# Side-chain replacements in a minibinder against glycine cleavage H protein

The target was the H protein of the glycine cleavage system from Lactobacillaceae.

Target sequence: MSEDAAYFWTKDVDGHTRLGLTKAAHETLGEVKYAELPAIGDKVSQNSAFLSVEATKAVSEFNCPINGTVVAVNPALSENFDALNSVEDGVAWLIDVD

Starting binder sequence: SIMRYIVFIKSKEKYLDLSKKVKRVLEENGLEVLMAEPEGGWLFIKVAPAKSFEELEEIGKVLERVRDRLKEVLFEGSELEIIKLVN

The predicted pose of the binder on its target:
Amino acid sequence: MSEDAAYFWTKDVDGHTRLGLTKAAHETLGEVKYAELPAIGDKVSQNSAFLSVEATKAVSEFNCPINGTVVAVNPALSENFDALNSVEDGVAWLIDVD
Amino acid sequence: SIMRYIVFIKSKEKYLDLSKKVKRVLEENGLEVLMAEPEGGWLFIKVAPAKSFEELEEIGKVLERVRDRLKEVLFEGSELEIIKLVN
Repeated sequence: MSEDAAYFWTKDVDGHTRLGLTKAAHETLGEVKYAELPAIGDKVSQNSAFLSVEATKAVSEFNCPINGTVVAVNPALSENFDALNSVEDGVAWLIDVD
Repeated sequence: SIMRYIVFIKSKEKYLDLSKKVKRVLEENGLEVLMAEPEGGWLFIKVAPAKSFEELEEIGKVLERVRDRLKEVLFEGSELEIIKLVN
């Protein structure tokens, strides 16, 4: 299991695995200001970096908790990163992985 | 007690770019580092606590060896401080 696994939740969405930040991640990071995410088609690997976050309490790269190929990126994040600070998983998700 | 080194960097680079660059140098040299913390234009990178005075000394030697490497990767005019903390 990835050392960063506690920072991510996963759920099944239309046969893909959706990733988002856990409450523990938000407690550590504070409010997210900026993120660098993988693109659709990118491969992600367990224990390899896939996400970078600049937030009020921390600046960090995170390793992915799973292996796969990115098939979706949360479209709300193309405008700003405030969606990641929402308490609603349907709003505050990162990527879907196949 | 806590025995660790803390690396402080002030640079005109964005925090995220600075963090990636500095952490890569430290980790490539075998140091385990904690999540970087931004404050007041500075970036704080804490090295994982040493388990003994011997390990603390070894970490210090690594940091001295990589000091020039860190200065090379930082933009001109950047400030770098390395502080030993023993409580």

Every structure and binding outcome described here was predicted by computation, and none was measured.

## Design 1: M35F

M35F gave a poorer predicted binder than the starting sequence, which remained the current lead. Met35, in a binder loop, had rested against target Thr28, Ala58, Ser60 and Phe62. With phenylalanine, the binder could not be placed reliably on the target, perhaps because a rigid ring fitted this patch less well than a flexible chain.

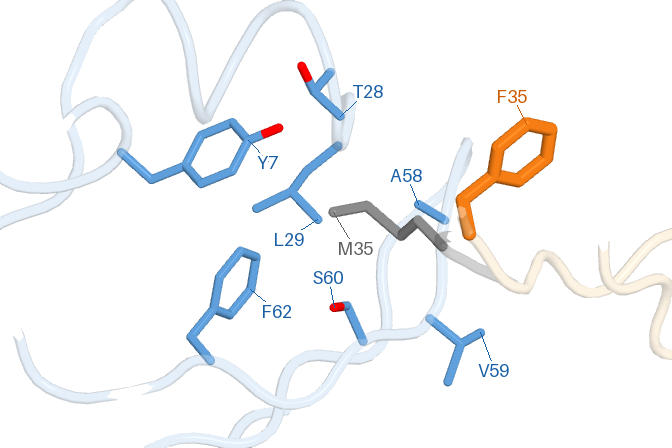
M35F overlaid on the lead's pose, with the old side chain gray, the new one orange and target residues, including Thr28, Ser60 and Phe62, blue. In every panel, a dashed line is a polar contact in that particular model; the text counts only contacts that most of the models share.

## Design 2: Y15V/L16N/K20Y

The Y15V/L16N/K20Y design was a poorer predicted binder. In the binder's first helix, Tyr15 had touched target Glu54 and Val59, Leu16 had met target Tyr34, Glu36, Ser52 and Val59, and Lys20 had formed a salt bridge with target Glu36. No clear binding mode emerged, and losing either nonpolar surface or the charge pair could have contributed.

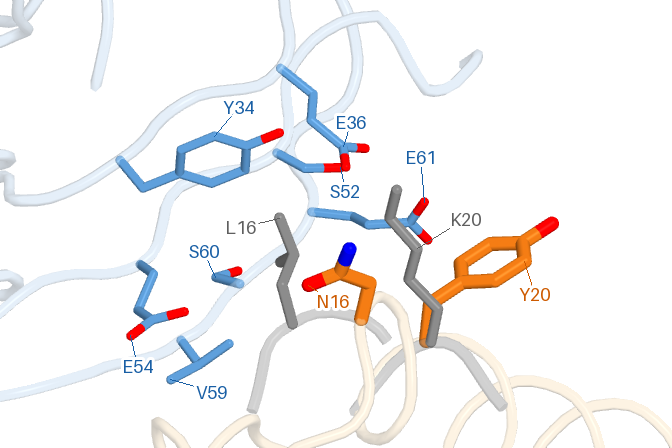
L16N and K20Y overlaid on the lead's pose near target Tyr34, Glu36 and Glu61.

## Design 3: F8P

F8P produced a poorer predicted binder. Phe8, in the binder's first strand, had no consistent target contact, so lost contacts did not explain the variant's uncertain placement. Proline lacks a backbone amide hydrogen and may have disturbed the binder's own sheet.

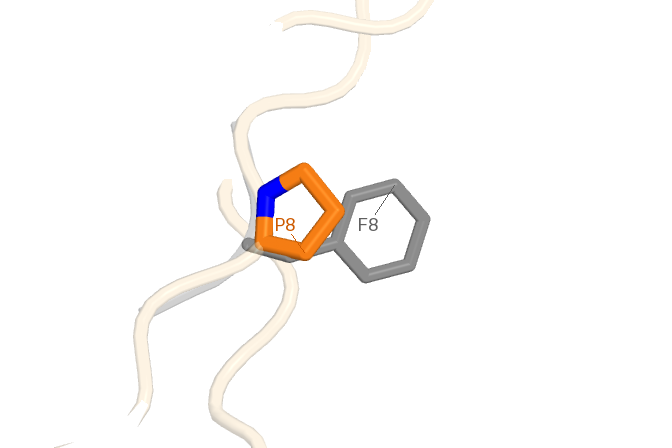
F8P overlaid on the lead's pose, with no target residue near enough to draw.

## Design 4: Y15I/L16M/L43M

Combining Y15I/L16M/L43M made a poorer predicted binder. The binder's helical Tyr15 and Leu16 and its third-strand Leu43 had all converged on target Val59. Although the replacements were hydrophobic, the complex was ill defined, suggesting that shape mattered somewhere in this cluster.

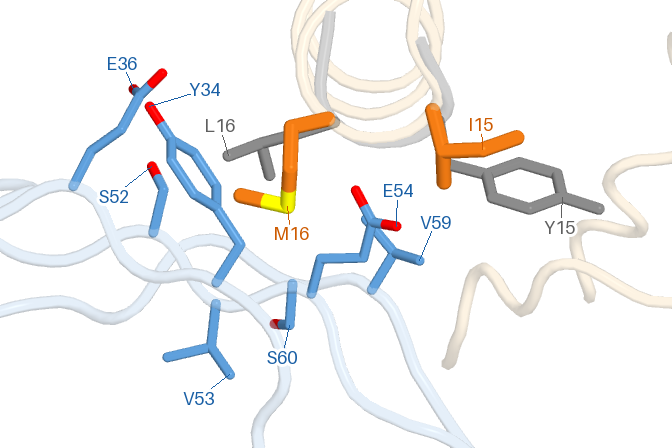
L16M and Y15I overlaid on the lead's pose beside target Tyr34, Glu54 and Val59.

## Design 5: K23S

With K23S, the design was a poorer predicted binder. Lys23, on the binder's first helix, had only grazed target Val59 and Ser60, and the serine variant had no dependable position on the target. Such light contacts explained little, though removing a positive charge near an acidic surface may have hurt.

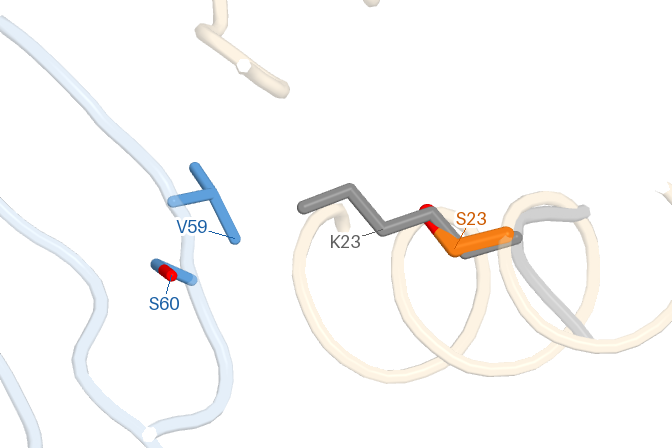
K23S overlaid on the lead's pose near target Val59 and Ser60.

## Design 6: E37R

E37R yielded a poorer predicted binder. Glu37, in the binder's second strand, had brushed target Lys57 and Ala58. Arginine may have been repelled by that lysine, but the variant's placement was too uncertain to tell.

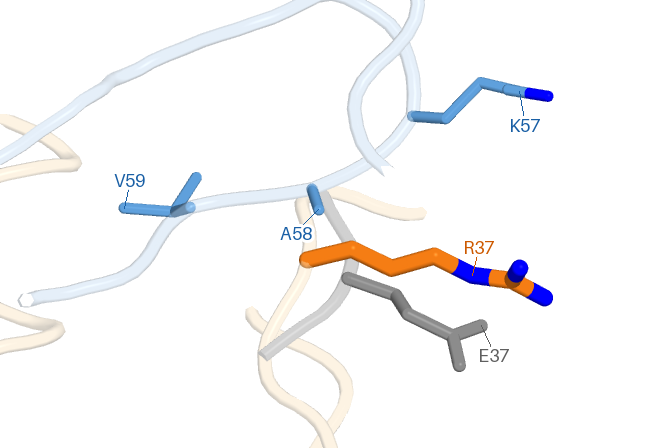
E37R overlaid on the lead's pose beside target Lys57, Ala58 and Val59.

## Design 7: S19Y

S19Y made a far better predicted binder and became the current lead. Ser19, on the binder's first helix, had scarcely reached target Val59, whereas tyrosine lay across target Val59, Ser60 and Glu61. The large ring probably filled a gap between the helix and this target strand.

Other contacts shifted too. Binder Leu16 gained a backbone hydrogen bond to target Glu54, binder Lys23 formed a salt bridge with target Glu61, and binder Met35 picked up target Tyr7 while leaving Ala58.

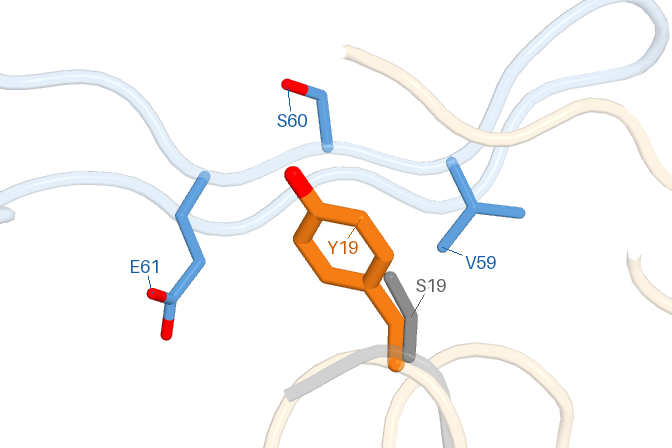
S19Y with target Val59, Ser60 and Glu61.

## Design 8: Y15W/L16Y/E37M

Against the new lead, Y15W/L16Y/E37M was a much poorer predicted binder. Binder Tyr15 had leaned on target Glu54, Leu16 had sat among target Tyr34, Glu36, Ser52 and Val59, and Glu37 had skimmed target Lys57. The new contacts could not be established. Larger rings may have crowded the helix, though no single replacement could be blamed.

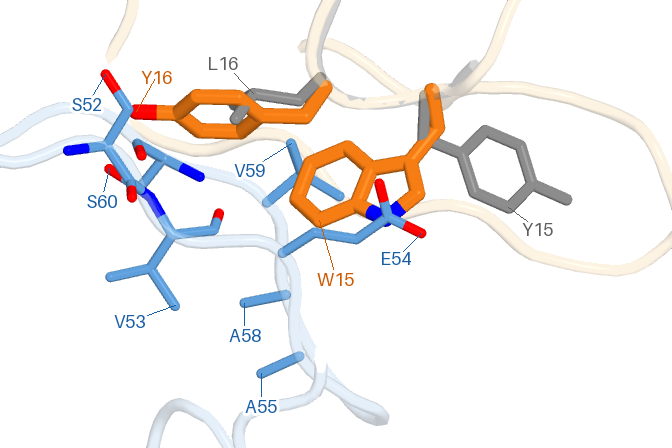
L16Y and Y15W overlaid on the lead's pose near target Ser52, Glu54 and Val59.

## Design 9: K23L

K23L resulted in a far poorer predicted binder. Leucine still touched target Glu61 but could not form lysine's salt bridge, and binder Leu16 lost contact with target Val59. Position 23 therefore appeared to need charge pairing more than simple contact.

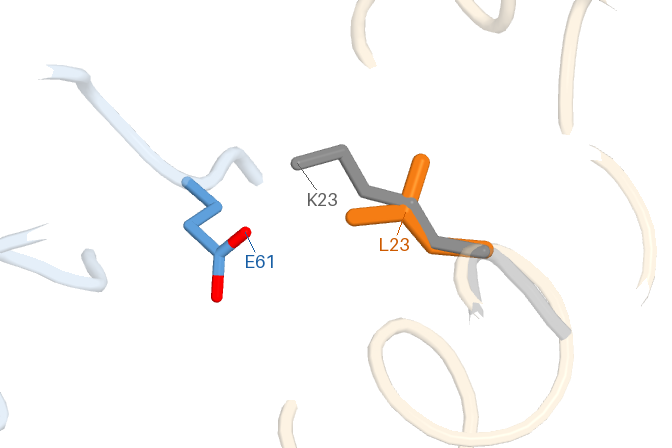
K23L with target Glu61.

## Design 10: K20H/M35L/E37D

The K20H/M35L/E37D design was a much poorer predicted binder. At binder position 20, hydrogen bonds to target Glu36 and Ser52 replaced the salt bridge with Glu36. Binder Leu35 reached only target Ala58 and Ser60, where methionine had spanned Tyr7, Thr28, Leu29, Ser60 and Phe62. Binder Asp37, like the glutamate, hardly met target Lys57.

Binder Lys23 added packing against target Glu61, but binder Leu16 lost its backbone hydrogen bond to target Glu54 and its contact with Val59. The losses plausibly outweighed the gains.

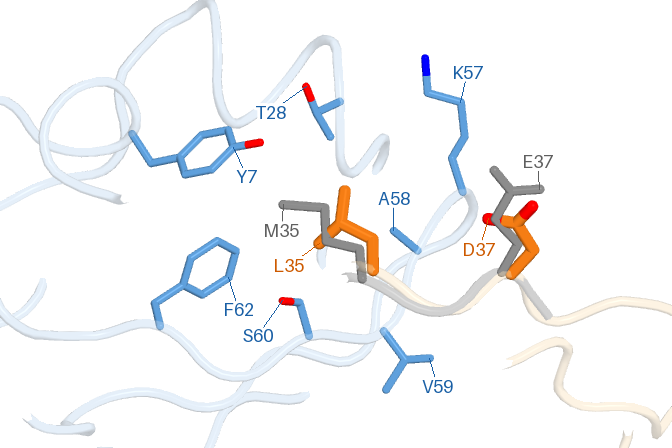
M35L and E37D with target Tyr7, Thr28, Lys57, Ala58, Ser60 and Phe62.

## Design 11: M35H

M35H led to a poorer predicted binder. Methionine's broad contact with the target patch around Tyr7, Leu29 and Phe62 gave way to glancing contacts with target Thr28, Ala58, Val59 and Ser60. The polar, rigid histidine ring seemed ill suited to this partly hydrophobic surface.

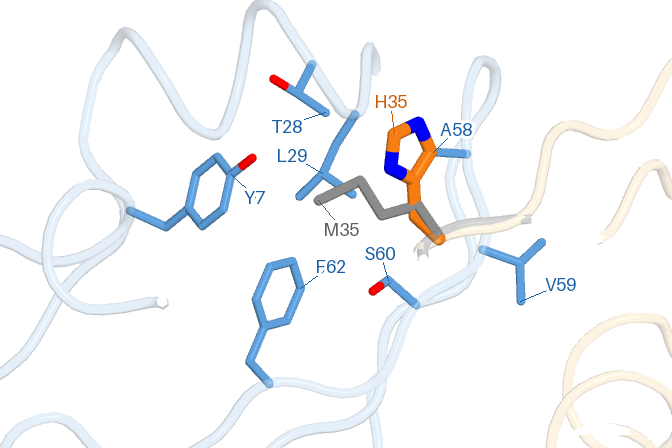
M35H with target Tyr7, Thr28, Leu29, Ser60 and Phe62.

## Design 12: L16V/K20R/M35V

Together, L16V/K20R/M35V gave a far poorer predicted binder. Binder Val16 met target Tyr34, Ser52, Val53 and Glu54 without the earlier backbone hydrogen bond, Arg20 kept the salt bridge with target Glu36, and Tyr15 gained target Val59. Binder Val35 touched target Thr28, Ala58 and Ser60 but missed Tyr7, Leu29 and Phe62. That shorter reach was a plausible cause, although it was not tested alone.

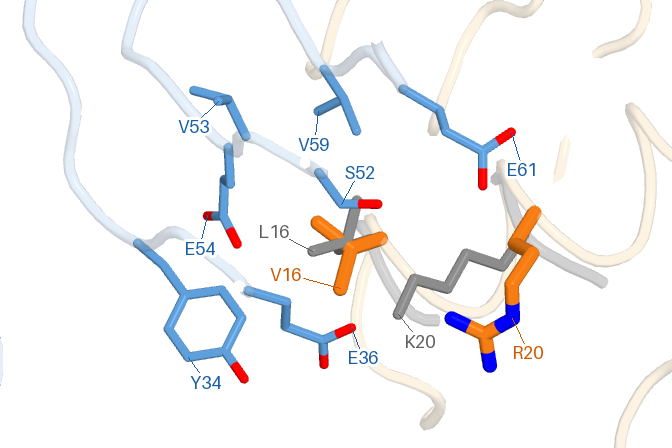
L16V and K20R with target Tyr34, Glu36, Ser52 and Glu54.

## Design 13: L16V/F75E/L85E

L16V/F75E/L85E was a better predicted binder and became the current lead, with S19Y retained. Binder Val16 kept leucine's contacts with target Tyr34, Glu36 and Ser52, and traded Val59 and the backbone hydrogen bond for packing against Val53 and Glu54. Binder Tyr15 regained target Val59.

Binder positions 75, in a loop, and 85, in the fourth strand, had no lasting target contact before or after. Compact valine may have suited the target strand, but the glutamates could have acted indirectly, so the gain belonged to the combination.

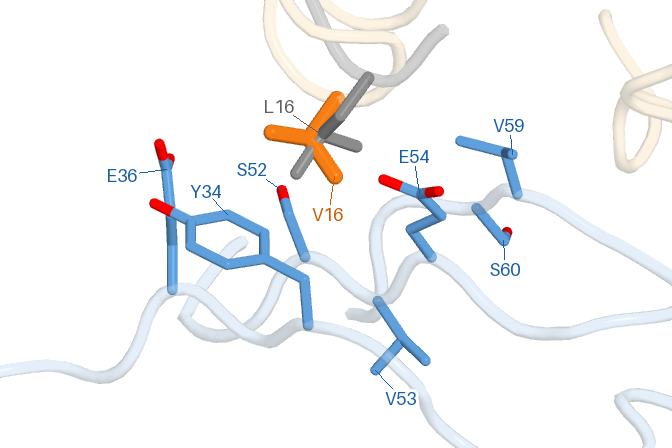
L16V with target Tyr34, Glu36, Ser52, Val53 and Glu54.

## Design 14: K23Y

K23Y turned the new lead into a much poorer predicted binder. It removed the charge that had paired binder Lys23 with target Glu61, and the binding arrangement became uncertain. As with leucine, a neutral side chain apparently could not stand in for lysine.

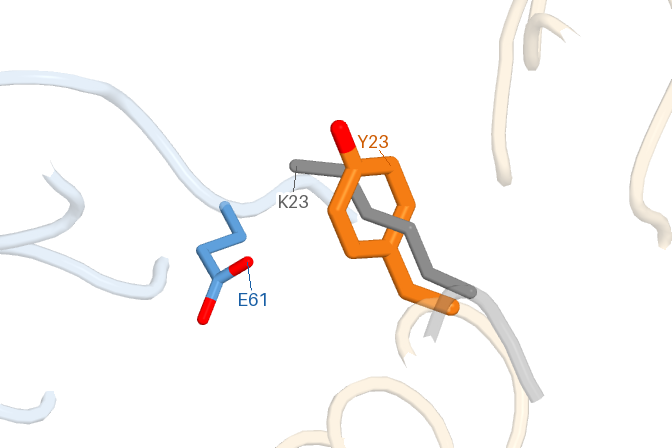
K23Y overlaid on the lead's pose beside target Glu61.

## Design 15: Y15P

Y15P gave a comparable predicted binder and was not carried forward. Proline touched target Glu54 and Val59, just as tyrosine had. The aromatic ring seemed dispensable, and proline was probably tolerated because position 15 lay at the start of the binder's helix, where its amide hydrogen was not needed.

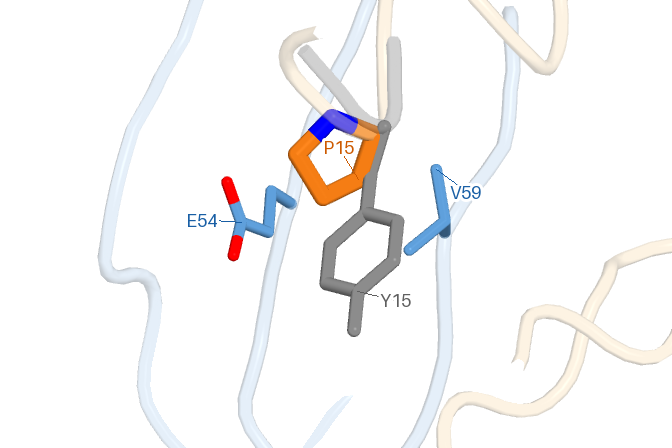
Y15P with target Glu54 and Val59.

## Design 16: K14R/Y19R/A36E

With K14R/Y19R/A36E, the design was a far poorer predicted binder. The binder's loop residue Lys14 had packed against and hydrogen-bonded to target Tyr34, Tyr19 had covered target Val59 to Glu61, and Ala36, in the second strand, had shared a backbone hydrogen bond with target Val59. No trustworthy complex emerged. Losing the ring or adding charge beside the paired backbones could each have been responsible.

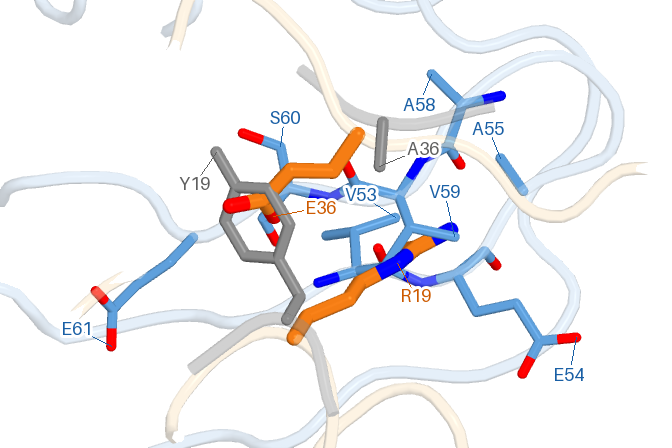
Y19R and A36E overlaid on the lead's pose near target Val59, Ser60 and Glu61.

## Design 17: Y15S/F44Y/G77N

Y15S/F44Y/G77N was about as good a predicted binder as the current lead, which stayed unchanged. Binder Ser15 hydrogen-bonded to target Glu54 and still touched Val59, perhaps making up for the lost ring. Binder positions 44, in the third strand, and 77, in a loop, made no regular target contact in either form.

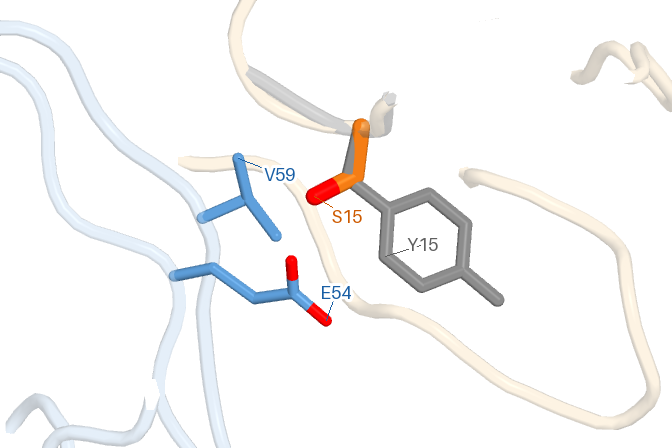
Y15S with target Glu54 and Val59.

## Design 18: V16Y

V16Y produced a much poorer predicted binder. Valine had nestled among target Tyr34, Glu36, Ser52, Val53 and Glu54, whereas tyrosine engaged only Tyr34, through packing and a hydrogen bond. Binder Lys20 also lost contact with target Glu61. The ring was probably too large for this site.

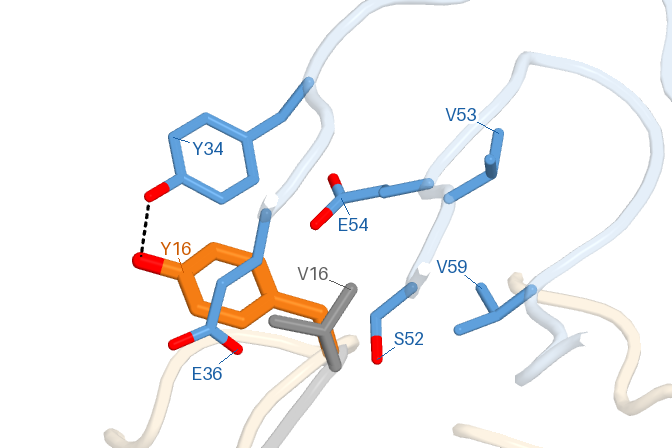
V16Y with target Tyr34, Glu36, Ser52, Val53 and Glu54.

## Design 19: Y19R

On its own, Y19R made a far poorer predicted binder. The ring that had lain across target Val59, Ser60 and Glu61 was gone, and the binder's position could not be resolved. Although arginine could in principle pair with that glutamate, the site appeared to prefer an aromatic face. This replacement may have sufficed to explain design 16.

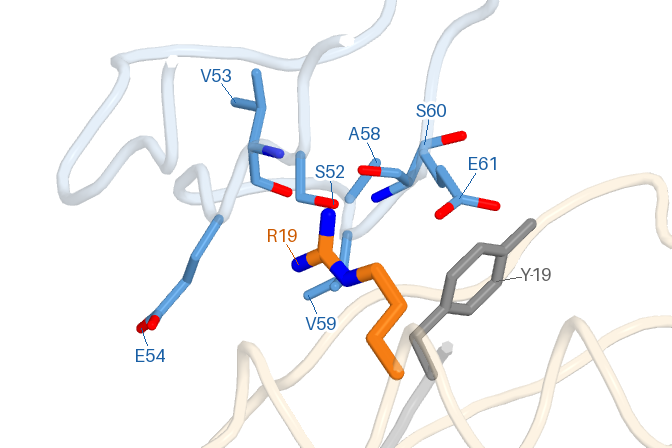
Y19R overlaid on the lead's pose beside target Val59, Ser60 and Glu61.

## The complex with L16V/S19Y/F75E/L85E

Design 13, carrying L16V/S19Y/F75E/L85E, ranked highest overall. It was a far better predicted binder than the starting sequence, and its interface was modelled with confidence.

Final binder sequence: SIMRYIVFIKSKEKYVDLYKKVKRVLEENGLEVLMAEPEGGWLFIKVAPAKSFEELEEIGKVLERVRDRLKEVLEEGSELEIIKEVN

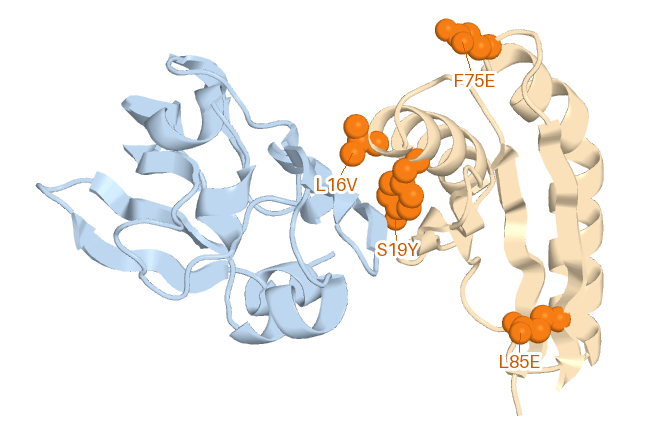
The whole final complex, with the target pale blue, the binder pale orange and the L16V/S19Y/F75E/L85E side chains as orange spheres.

## What this target wants from a binder

The predictions favored a binder that covered the target strand from Ala58 to Phe62. An aromatic ring at binder position 19 gave the largest gain. Binder Ala36 paired with the backbone of target Val59, while binder Tyr15, Pro38 and Leu43 gathered around that valine. At binder position 35, flexible methionine reached target Tyr7, Thr28 and Phe62 and outranked phenylalanine and histidine.

Positive charge was favored opposite the target's glutamates, most clearly binder Lys23 against target Glu61. Binder Lys20 paired with target Glu36 and binder Lys14 engaged target Tyr34, though neither lysine was replaced alone. Binder position 16 suited a modest aliphatic side chain such as valine or leucine, while position 15 tolerated proline and, in a combined design, serine.

The predictions argued against a bulky ring at binder position 16, serine or arginine at 19, a neutral residue at 23, arginine at 37 and proline at 8. Shorter, branched side chains at 35 also fared badly, although only alongside other replacements.